# Substitutions in a minibinder against UniProt B1L550

Target sequence, from the protein with UniProt accession B1L550: MRLPEELLERARDIHSEAPSHRIKLDRVGSFGLKVPVEFKGFLLLAEADVWVSLPEGRRGVDLSRQVEAIYELSNPPKDPFSLCREAAISLLEKLNYADSSGVSIRFDAPLQDGESLKYYGVEISSIASDEIINKIRVEILGMTACPCTAELIRAYKSSEIAATHTQRSLGILEVSTKAEHPDPDKLASIIERAMSSPLRTYTKRPDEGGLVIRSLSNARLAEDVVREMIHLFLEEFGHLPEDTHILAAVRSMESVHMHDIYAERSFSLDEIRKEISSH

Starting minibinder, 80 residues: DKVEIRFEGDDPWAFRWALEFMREMAKYYGAEVEYRIEGDRLTIKITGLPERIRRWLAYLAEFLAERFGVEVEYTIEDEE

In silico complex, binder last:
Amino acid sequence: MRLPEELLERARDIHSEAPSHRIKLDRVGSFGLKVPVEFKGFLLLAEADVWVSLPEGRRGVDLSRQVEAIYELSNPPKDPFSLCREAAISLLEKLNYADSSGVSIRFDAPLQDGESLKYYGVEISSIASDEIINKIRVEILGMTACPCTAELIRAYKSSEIAATHTQRSLGILEVSTKAEHPDPDKLASIIERAMSSPLRTYTKRPDEGGLVIRSLSNARLAEDVVREMIHLFLEEFGHLPEDTHILAAVRSMESVHMHDIYAERSFSLDEIRKEISSH
Amino acid sequence: DKVEIRFEGDDPWAFRWALEFMREMAKYYGAEVEYRIEGDRLTIKITGLPERIRRWLAYLAEFLAERFGVEVEYTIEDEE
């Protein structure tokens, strides 16, 4: 049901009033919007969040203008990084009472996997104010093999079995920078290379055996997966601004445990370089 | 408050993709979606979308049709 438009003339503009409690808000917005994006030739359905800051003297945000801003820019569909940045700028221009705006876009990125596709998680954001801060988080599953159990089994006398437990592990790289968003495929590659083996969408028995053998041959502690991720990240992206902030993490869903193992390190580029150069 | 989008072409993957895309878009607004597939034709009727979103979706349908190499027509009803 649609209400008559003439009611707008009689109704208070609730949003432009002062609130009873003059408290600023950091994020007021519309979350979970479905938007089309074009990523590396694929047309994807992404999920977007849009928000602005709200000053202490303004009661509410014009939420319909937020939604309109991103939908106007999403047709025709375009790459999610441009959409994210442009929408953040547009929000700040259209909602001039805000001193900052933000847009997040989440999608599953396709990655070629033999004759098939596999997918990894991507979330990007742009926060606009005096400057723009770009953030990207990549999550991809891989395979890890436990080196402690492998060594114990190897040391077992009379054993003909070379074995250890293997499990799925979720690798995470998150980058916050004033530069453009890093390429998510490169971040996903860093995570996969740090693990014992990649996971595949489909394998036949000989290929499955190869993945398991690779994992056993490349057994790594979760701590060392994170260290390897950092090493590989610095090789690929050490050129980013020195105040770029990174989080590298892995969560192992251990096959022989009731609980997960987690390792994480966050740092800025200038911080990690000082740490490495002091050794 | 209706928009009807009609695709025509021999591309069942494009039809499936377009339908799921429009269903997801409609969910945000609590809109009702009806569809019918008859041979090489897909008809999607959506009721309960705001006027700007109905027009936006029609223009997106033109893009989808061009991208998939199928034909599209649409009808937009602006009255309640």
């Amino acid at each position: 049901m649609r209400l008559p438009e003439e009611l707008l003339e009689r109704a208070r503009d609730i949003h432009s009033e002062a609130p009873s409690h003059r408290i600023k808000l950091d994020r007021v917005g519309s979350f979970g919007l479905k938007v089309p994006v074009e990523f590396k030739g694929f047309l994807l359905l992404a999920e977007a969040d849009v928000w602005v800051s709200l000053p202490e003297g303004r009661r509410g945000v014009d939420l319909s203008r937020q939604v309109e801003a991103i939908y106007e820019l999403s047709n025709p569909p375009k790459d999610p990084f441009s959409l994210c940045r442009e929408a953040a700028i547009s929000l700040l221009e259209k909602l001039n009472y805000a001193d900052s705006s933000g847009v997040s876009i989440r999608f599953d990125a396709p990655l070629q996997d033999g004759e098939s596709l596999k997918y990894y998680g991507v979330e990007i954001s742009s926060i606009a104010s005096d400057e723009i801060i770009n953030k990207i988080r990549v999550e991809i599953l891989g395979m890890t093999a436990c080196p402690c159990t492998a060594e114990l089994i190897r040391a077992y006398k009379s054993s003909e079995i070379a074995a250890t437990h293997t499990q799925r592990s979720l690798g995470i790289l998150e980058v916050s920078t004033k530069a453009e968003h890093p390429d998510p495929d490169k971040l996903a590659s860093i995570i996969e290379r740090a693990m014992s083996s990649p996971l595949r969408t489909y394998t036949k028995r000989p290929d499955e055996g190869g993945l398991v053998i690779r994992s056993l041959s490349n057994a790594r502690l979760a701590e060392d997966v994170v260290r390897e991720m950092i090493h590989l990240f610095l090789e690929e992206f050490g050129h980013l601004p020195e105040d770029t902030h990174i989080l590298a993490a892995v969560r192992s869903m251990e096959s022989v445990h009731m609980h997960d193992i987690y390792a994480e390190r966050s740092f800025s580029l200038d911080e990690i370089r000082k740490e490495i150069s002091s050794h | 408050d209706k928009v009807e989008i009609r695709f025509e072409g021999d591309d069942p993957w494009a039809f499936r993709w377009a339908l799921e895309f429009m269903r997801e878009m409609a969910k945000y607004y609590g809109a009702e979606v009806e569809y019918r597939i008859e041979g090489d034709r897909l008809t999607i009727k959506i009721t309960g979308l705001p006027e700007r979103i109905r027009r936006w979706l029609a223009y997106l349908a033109e893009f989808l049709a061009e991208r998939f190499g199928v034909e599209v027509e649409y009808t937009i009803e602006d009255e309640e």

The site on the target combines strand residues, including Lys34, Pro36, Glu38 and Leu43 to Leu45, with a helix bearing Tyr71 and a loop running from Asn75 to Pro77. All structures and binding effects described here are computed, not measured. Each step modifies the parent, the best design so far. The first parent is the starting design, which has no reliable placement on the target.

## 1. Tyr59Arg

Our model suggests that Tyr59Arg greatly enhances recognition of the target. The binder now takes a defined pose, yet Arg59, in its second helix, only grazes target Asn75. So marginal a contact does not explain the gain. The substitution is carried forward.

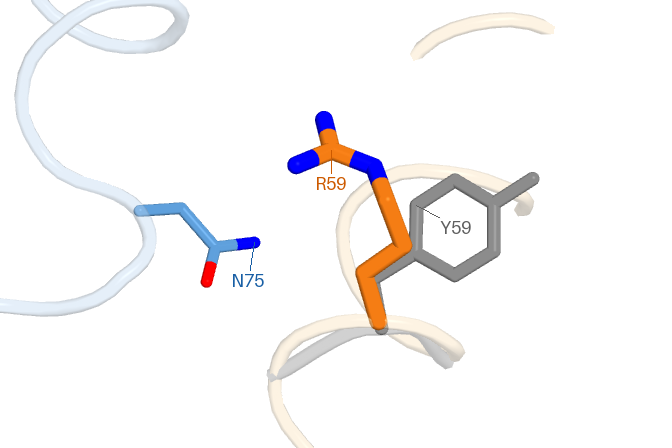
Tyr59Arg beside target Asn75, with the old side chain gray, the new one orange and the target residue blue. Here and below, any dashes link polar atoms that lie close in one sampled model; only those that persist from model to model count as bonds in the text.

## 2. Asp1Ser, Met25Ala and Glu79Lys

When introduced into this binder, Asp1Ser, Met25Ala and Glu79Lys are predicted to impair binding. The pose becomes uncertain. Of the replaced residues, only Met25 in the first helix steadily contacts the target, lying against its Tyr71. Alanine may be too short to preserve that packing, although its effect is not isolated. The parent stays.

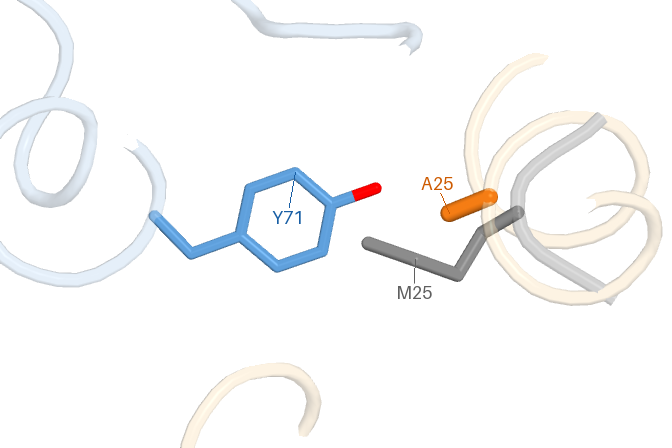
Met25Ala beside target Tyr71.

## 3. Asp1Ser, Lys27Glu, Glu32Thr, Val70Ile and Glu79Lys

With Asp1Ser, Lys27Glu, Glu32Thr, Val70Ile and Glu79Lys in place, predicted binding is stronger than for the parent. None of these positions steadily contacts the target before or after, so the effect appears indirect. Binder Glu24 gains a salt bridge to target Lys34, binder Ile53 meets target Tyr71, and binder Tyr28 moves from target Val67 to Gly32.

All five are kept. Because Asp1Ser and Glu79Lys are tolerated here, Met25Ala is the likeliest cause of the loss in step 2.

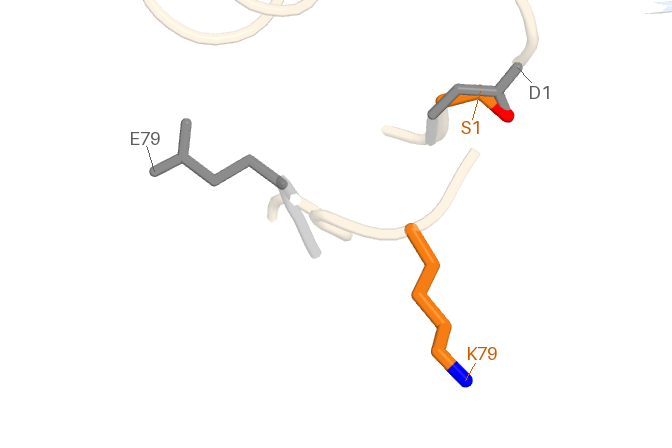
Glu79Lys and Asp1Ser, with the old binder overlaid on the new pose and no target residue near enough to draw.

## 4. Trp56Tyr, Phe63Lys and Leu64Trp

Our model suggests that Trp56Tyr, Phe63Lys and Leu64Trp together severely hinder recognition. In the parent's second helix, Trp56 rests against target Pro36, Tyr71 and Asn75 and hydrogen-bonds to the Tyr71 backbone. Binder Phe63 covers target Leu43, Pro76 and Pro77, while binder Leu64 brushes that same leucine.

The variant has no dependable pose and is dropped. A smaller ring, a charge on a nonpolar patch and added bulk could each contribute.

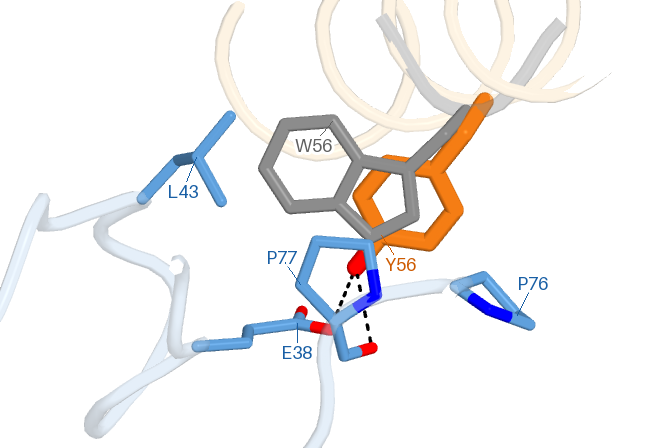
Trp56Tyr with target Glu38, Leu43, Pro76 and Pro77, the old binder overlaid on the new pose.

## 5. Trp13Tyr, Ile37Leu and Glu38Asp

When introduced into this binder, Trp13Tyr, Ile37Leu and Glu38Asp have essentially no effect on predicted binding. Tyr13, in the first helix, hydrogen-bonds to the backbone of target Leu43, whereas tryptophan has no lasting contact. The two strand substitutions stay off the interface. The contacts gained in step 3 disappear, perhaps offsetting the new bond. The parent is retained.

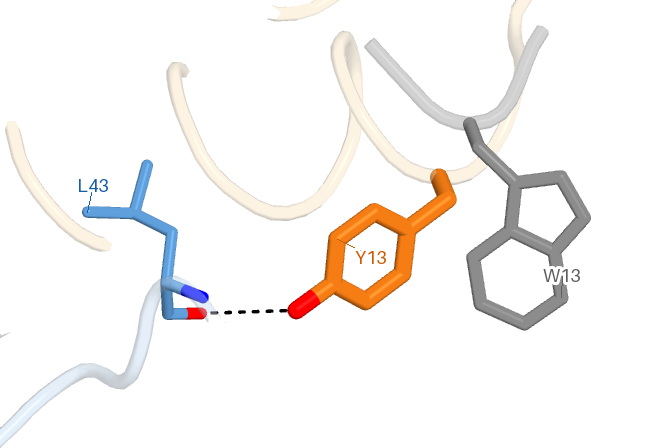
Trp13Tyr beside target Leu43.

## 6. Ser1Met, Glu27Lys and Asp78Leu

With Ser1Met, Glu27Lys and Asp78Leu in place, modelled binding is far weaker than for the parent. The binder can no longer be placed reliably. None of these positions consistently touches the target in the parent, so the contacts leave the loss unexplained. All three are discarded.

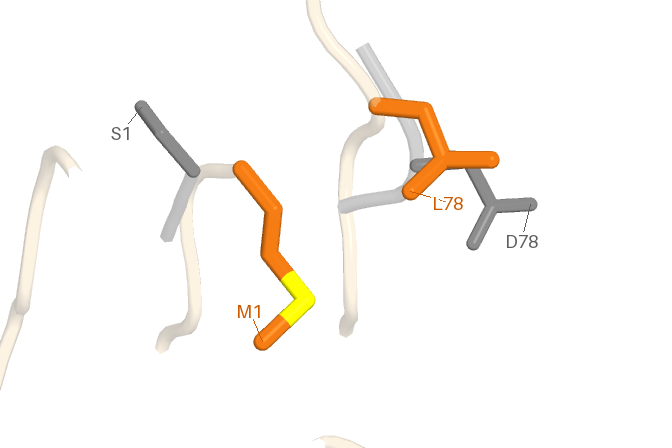
Asp78Leu and Ser1Met, with no target residue near enough to draw.

## 7. Phe63Tyr

Our model suggests that Phe63Tyr enhances recognition of the target. The ring stays against target Pro76 and Pro77, gives up packing with Leu43, and gains a hydrogen bond to target Glu38. Tyrosine probably suits this spot because its ring covers the prolines while its hydroxyl reaches the neighbouring carboxylate. This variant becomes the parent.

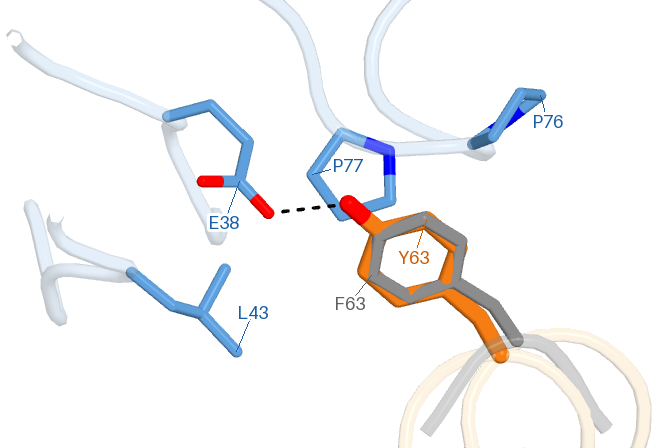
Phe63Tyr with target Glu38, Leu43, Pro76 and Pro77.

## 8. Glu24Tyr, Glu27Gln and Leu60Phe

Introduced together, Glu24Tyr, Glu27Gln and Leu60Phe leave predicted binding about the same. In the first helix, Tyr24 trades the salt bridge with target Lys34 for hydrogen bonds to that residue's backbone and to target Tyr71, and extends its packing to Leu33. In the second helix, Phe60 reaches target Pro36 and Asn75 as well as leucine's partner, Pro77. Binder position 27 remains out of contact.

Binder Phe21 and Trp56 lose some packing, which may cancel these gains. The parent stays.

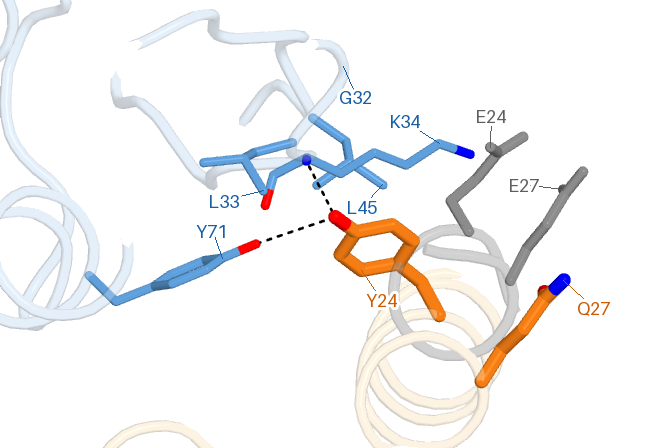
Glu24Tyr and Glu27Gln with target Gly32, Leu33, Lys34, Leu45 and Tyr71.

## 9. Leu60Phe

With Leu60Phe alone in place, computed binding is about the same as for the parent. The larger side chain again spreads from target Pro77 to Pro36 and Asn75. However, binder Trp17 leaves target Pro36, and the backbone of binder Trp56 loses its hydrogen bond to target Asn75. The ring seems merely to redistribute contacts, and the parent is unchanged.

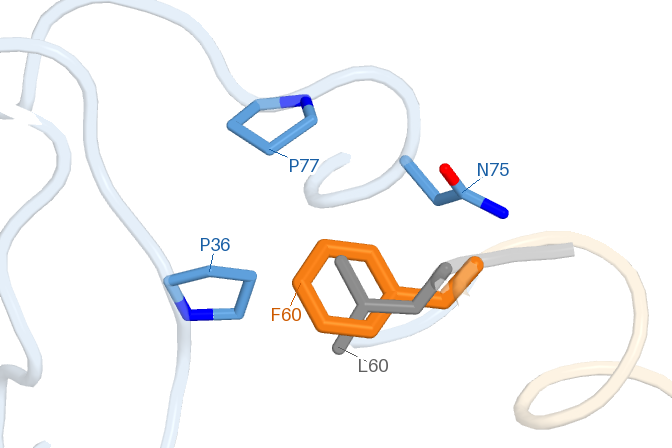
Leu60Phe with target Pro36, Asn75 and Pro77.

## 10. Trp17Tyr, Tyr29Phe and Tyr63Met

Our model suggests that Trp17Tyr, Tyr29Phe and Tyr63Met strongly hinder recognition. In the first helix, Tyr17 keeps the hydrogen bond to the backbone of target Leu43 but lacks tryptophan's packing against Pro36, Leu43 and Leu44. Binder position 29 still meets target Tyr71. Met63 lies against target Leu43 and Pro77, losing Pro76 and the bond to Glu38.

The pose shifts, and the variant is dropped. The losses at positions 17 and 63 are plausible causes but cannot be separated.

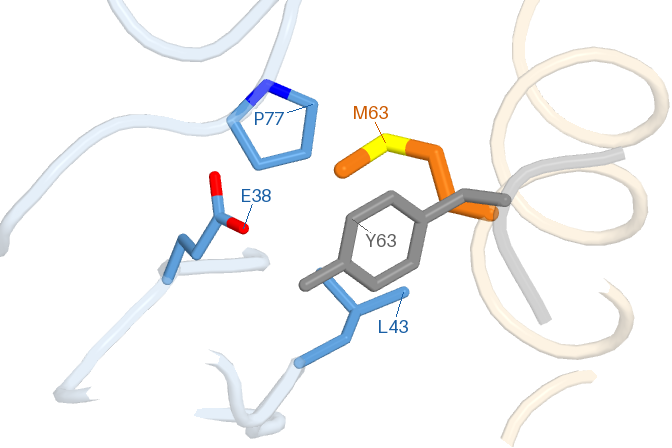
Tyr63Met with target Glu38, Leu43 and Pro77, the old binder overlaid on the new pose.

## 11. Trp13Tyr and Leu60Phe

When introduced into this binder, Trp13Tyr and Leu60Phe are expected to impair binding severely. In the parent, Trp13 only skims target Leu43, and Leu60 rests on target Pro77. The variant has no settled pose and is discarded. Since Leu60Phe alone is neutral, Tyr13 appears harmful in this background despite being tolerated in step 5. The contacts do not show why.

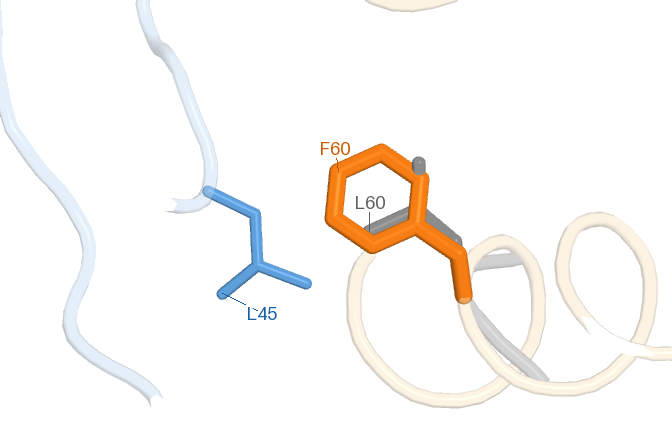
Leu60Phe with target Leu45, the old binder overlaid on the new pose.

## 12. Glu24Tyr and Leu60Phe

With Glu24Tyr and Leu60Phe in place, predicted binding is slightly stronger than for the parent. As in step 8, Tyr24 replaces the salt bridge with hydrogen bonds to the target's Lys34 backbone and Tyr71, while Phe60 broadens its packing.

Comparison with step 9 suggests a small benefit from Tyr24 alongside Phe60, perhaps because it links the target's strand and helix. The contacts do not explain why adding Glu27Gln in step 8 erases that margin. Both substitutions are kept.

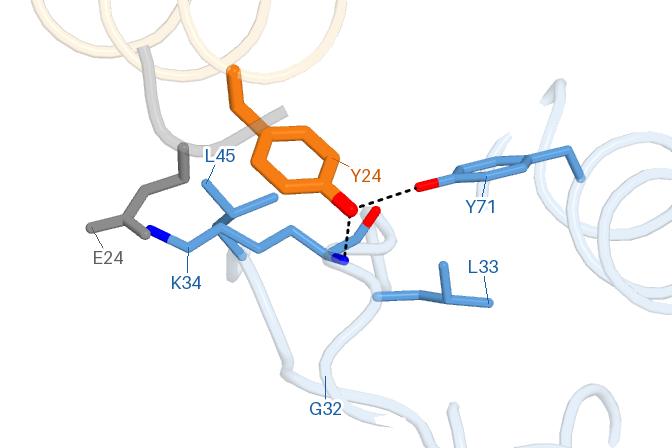
Glu24Tyr with target Gly32, Leu33, Lys34, Leu45 and Tyr71.

## 13. Tyr24Asp and Trp56Glu

Our model suggests that Tyr24Asp and Trp56Glu greatly hinder recognition. Both of the parent's rings supply packing and hydrogen bonds around target Tyr71, and with carboxylates in their place no reliable pose remains. Earlier parents tolerate an acidic residue at position 24, so Trp56Glu is the stronger suspect, though it is untested alone. The parent stays.

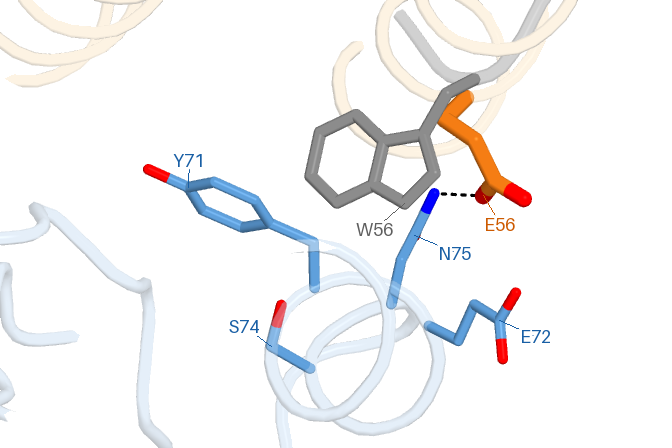
Trp56Glu with target Tyr71, Glu72, Ser74 and Asn75.

## 14. Trp56Tyr

Introduced alone, Trp56Tyr impairs predicted binding. Tyrosine still lies against target Tyr71 and Asn75, but hydrogen-bonds to target Ser74 instead of the Tyr71 backbone. Tryptophan's broader ring and the position of its NH probably fit this end of the target helix better. The substitution is not kept.

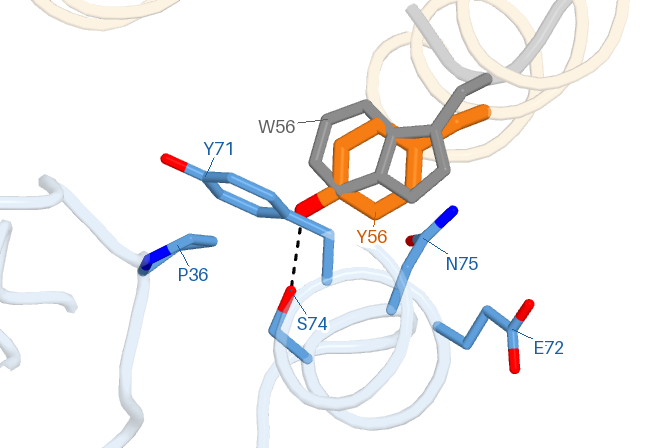
Trp56Tyr with target Pro36, Tyr71, Glu72, Ser74 and Asn75.

## Final design and target preferences

The best design comes from step 12: SKVEIRFEGDDPWAFRWALEFMRYMAEYYGATVEYRIEGDRLTIKITGLPERIRRWLARFAEYLAERFGIEVEYTIEDKE

It carries Asp1Ser, Glu24Tyr, Lys27Glu, Glu32Thr, Tyr59Arg, Leu60Phe, Phe63Tyr, Val70Ile and Glu79Lys. Its predicted binding is far better than the starting design's, with moderate confidence in the interface.

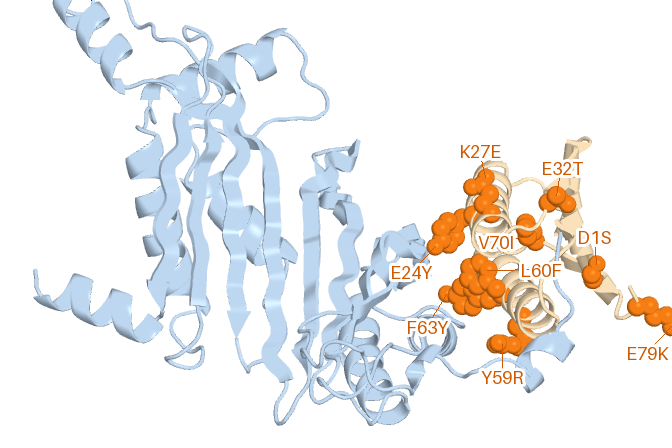
The final complex, with the target pale blue, the binder pale orange and side chains that differ from the start as orange spheres.

The predictions favor two binder helices presenting aromatic side chains that both pack and hydrogen-bond: Trp17 at target Leu43, Trp56 at target Tyr71, and Tyr63 between target Glu38 and the loop prolines. They also favor Arg59, for unclear reasons, probably a long nonpolar side chain at position 25 and, slightly, Tyr24 paired with Phe60. Binder Phe21 and Phe68 add nonpolar packing, and Arg67 forms a salt bridge with target Glu38, though none of these is varied.

The predictions disfavor tyrosine at position 56 and combinations that put charge at 56 or 63 or shrink residues 17 or 25. Positions with little or no target contact also need care, since changing them can abolish the modelled pose.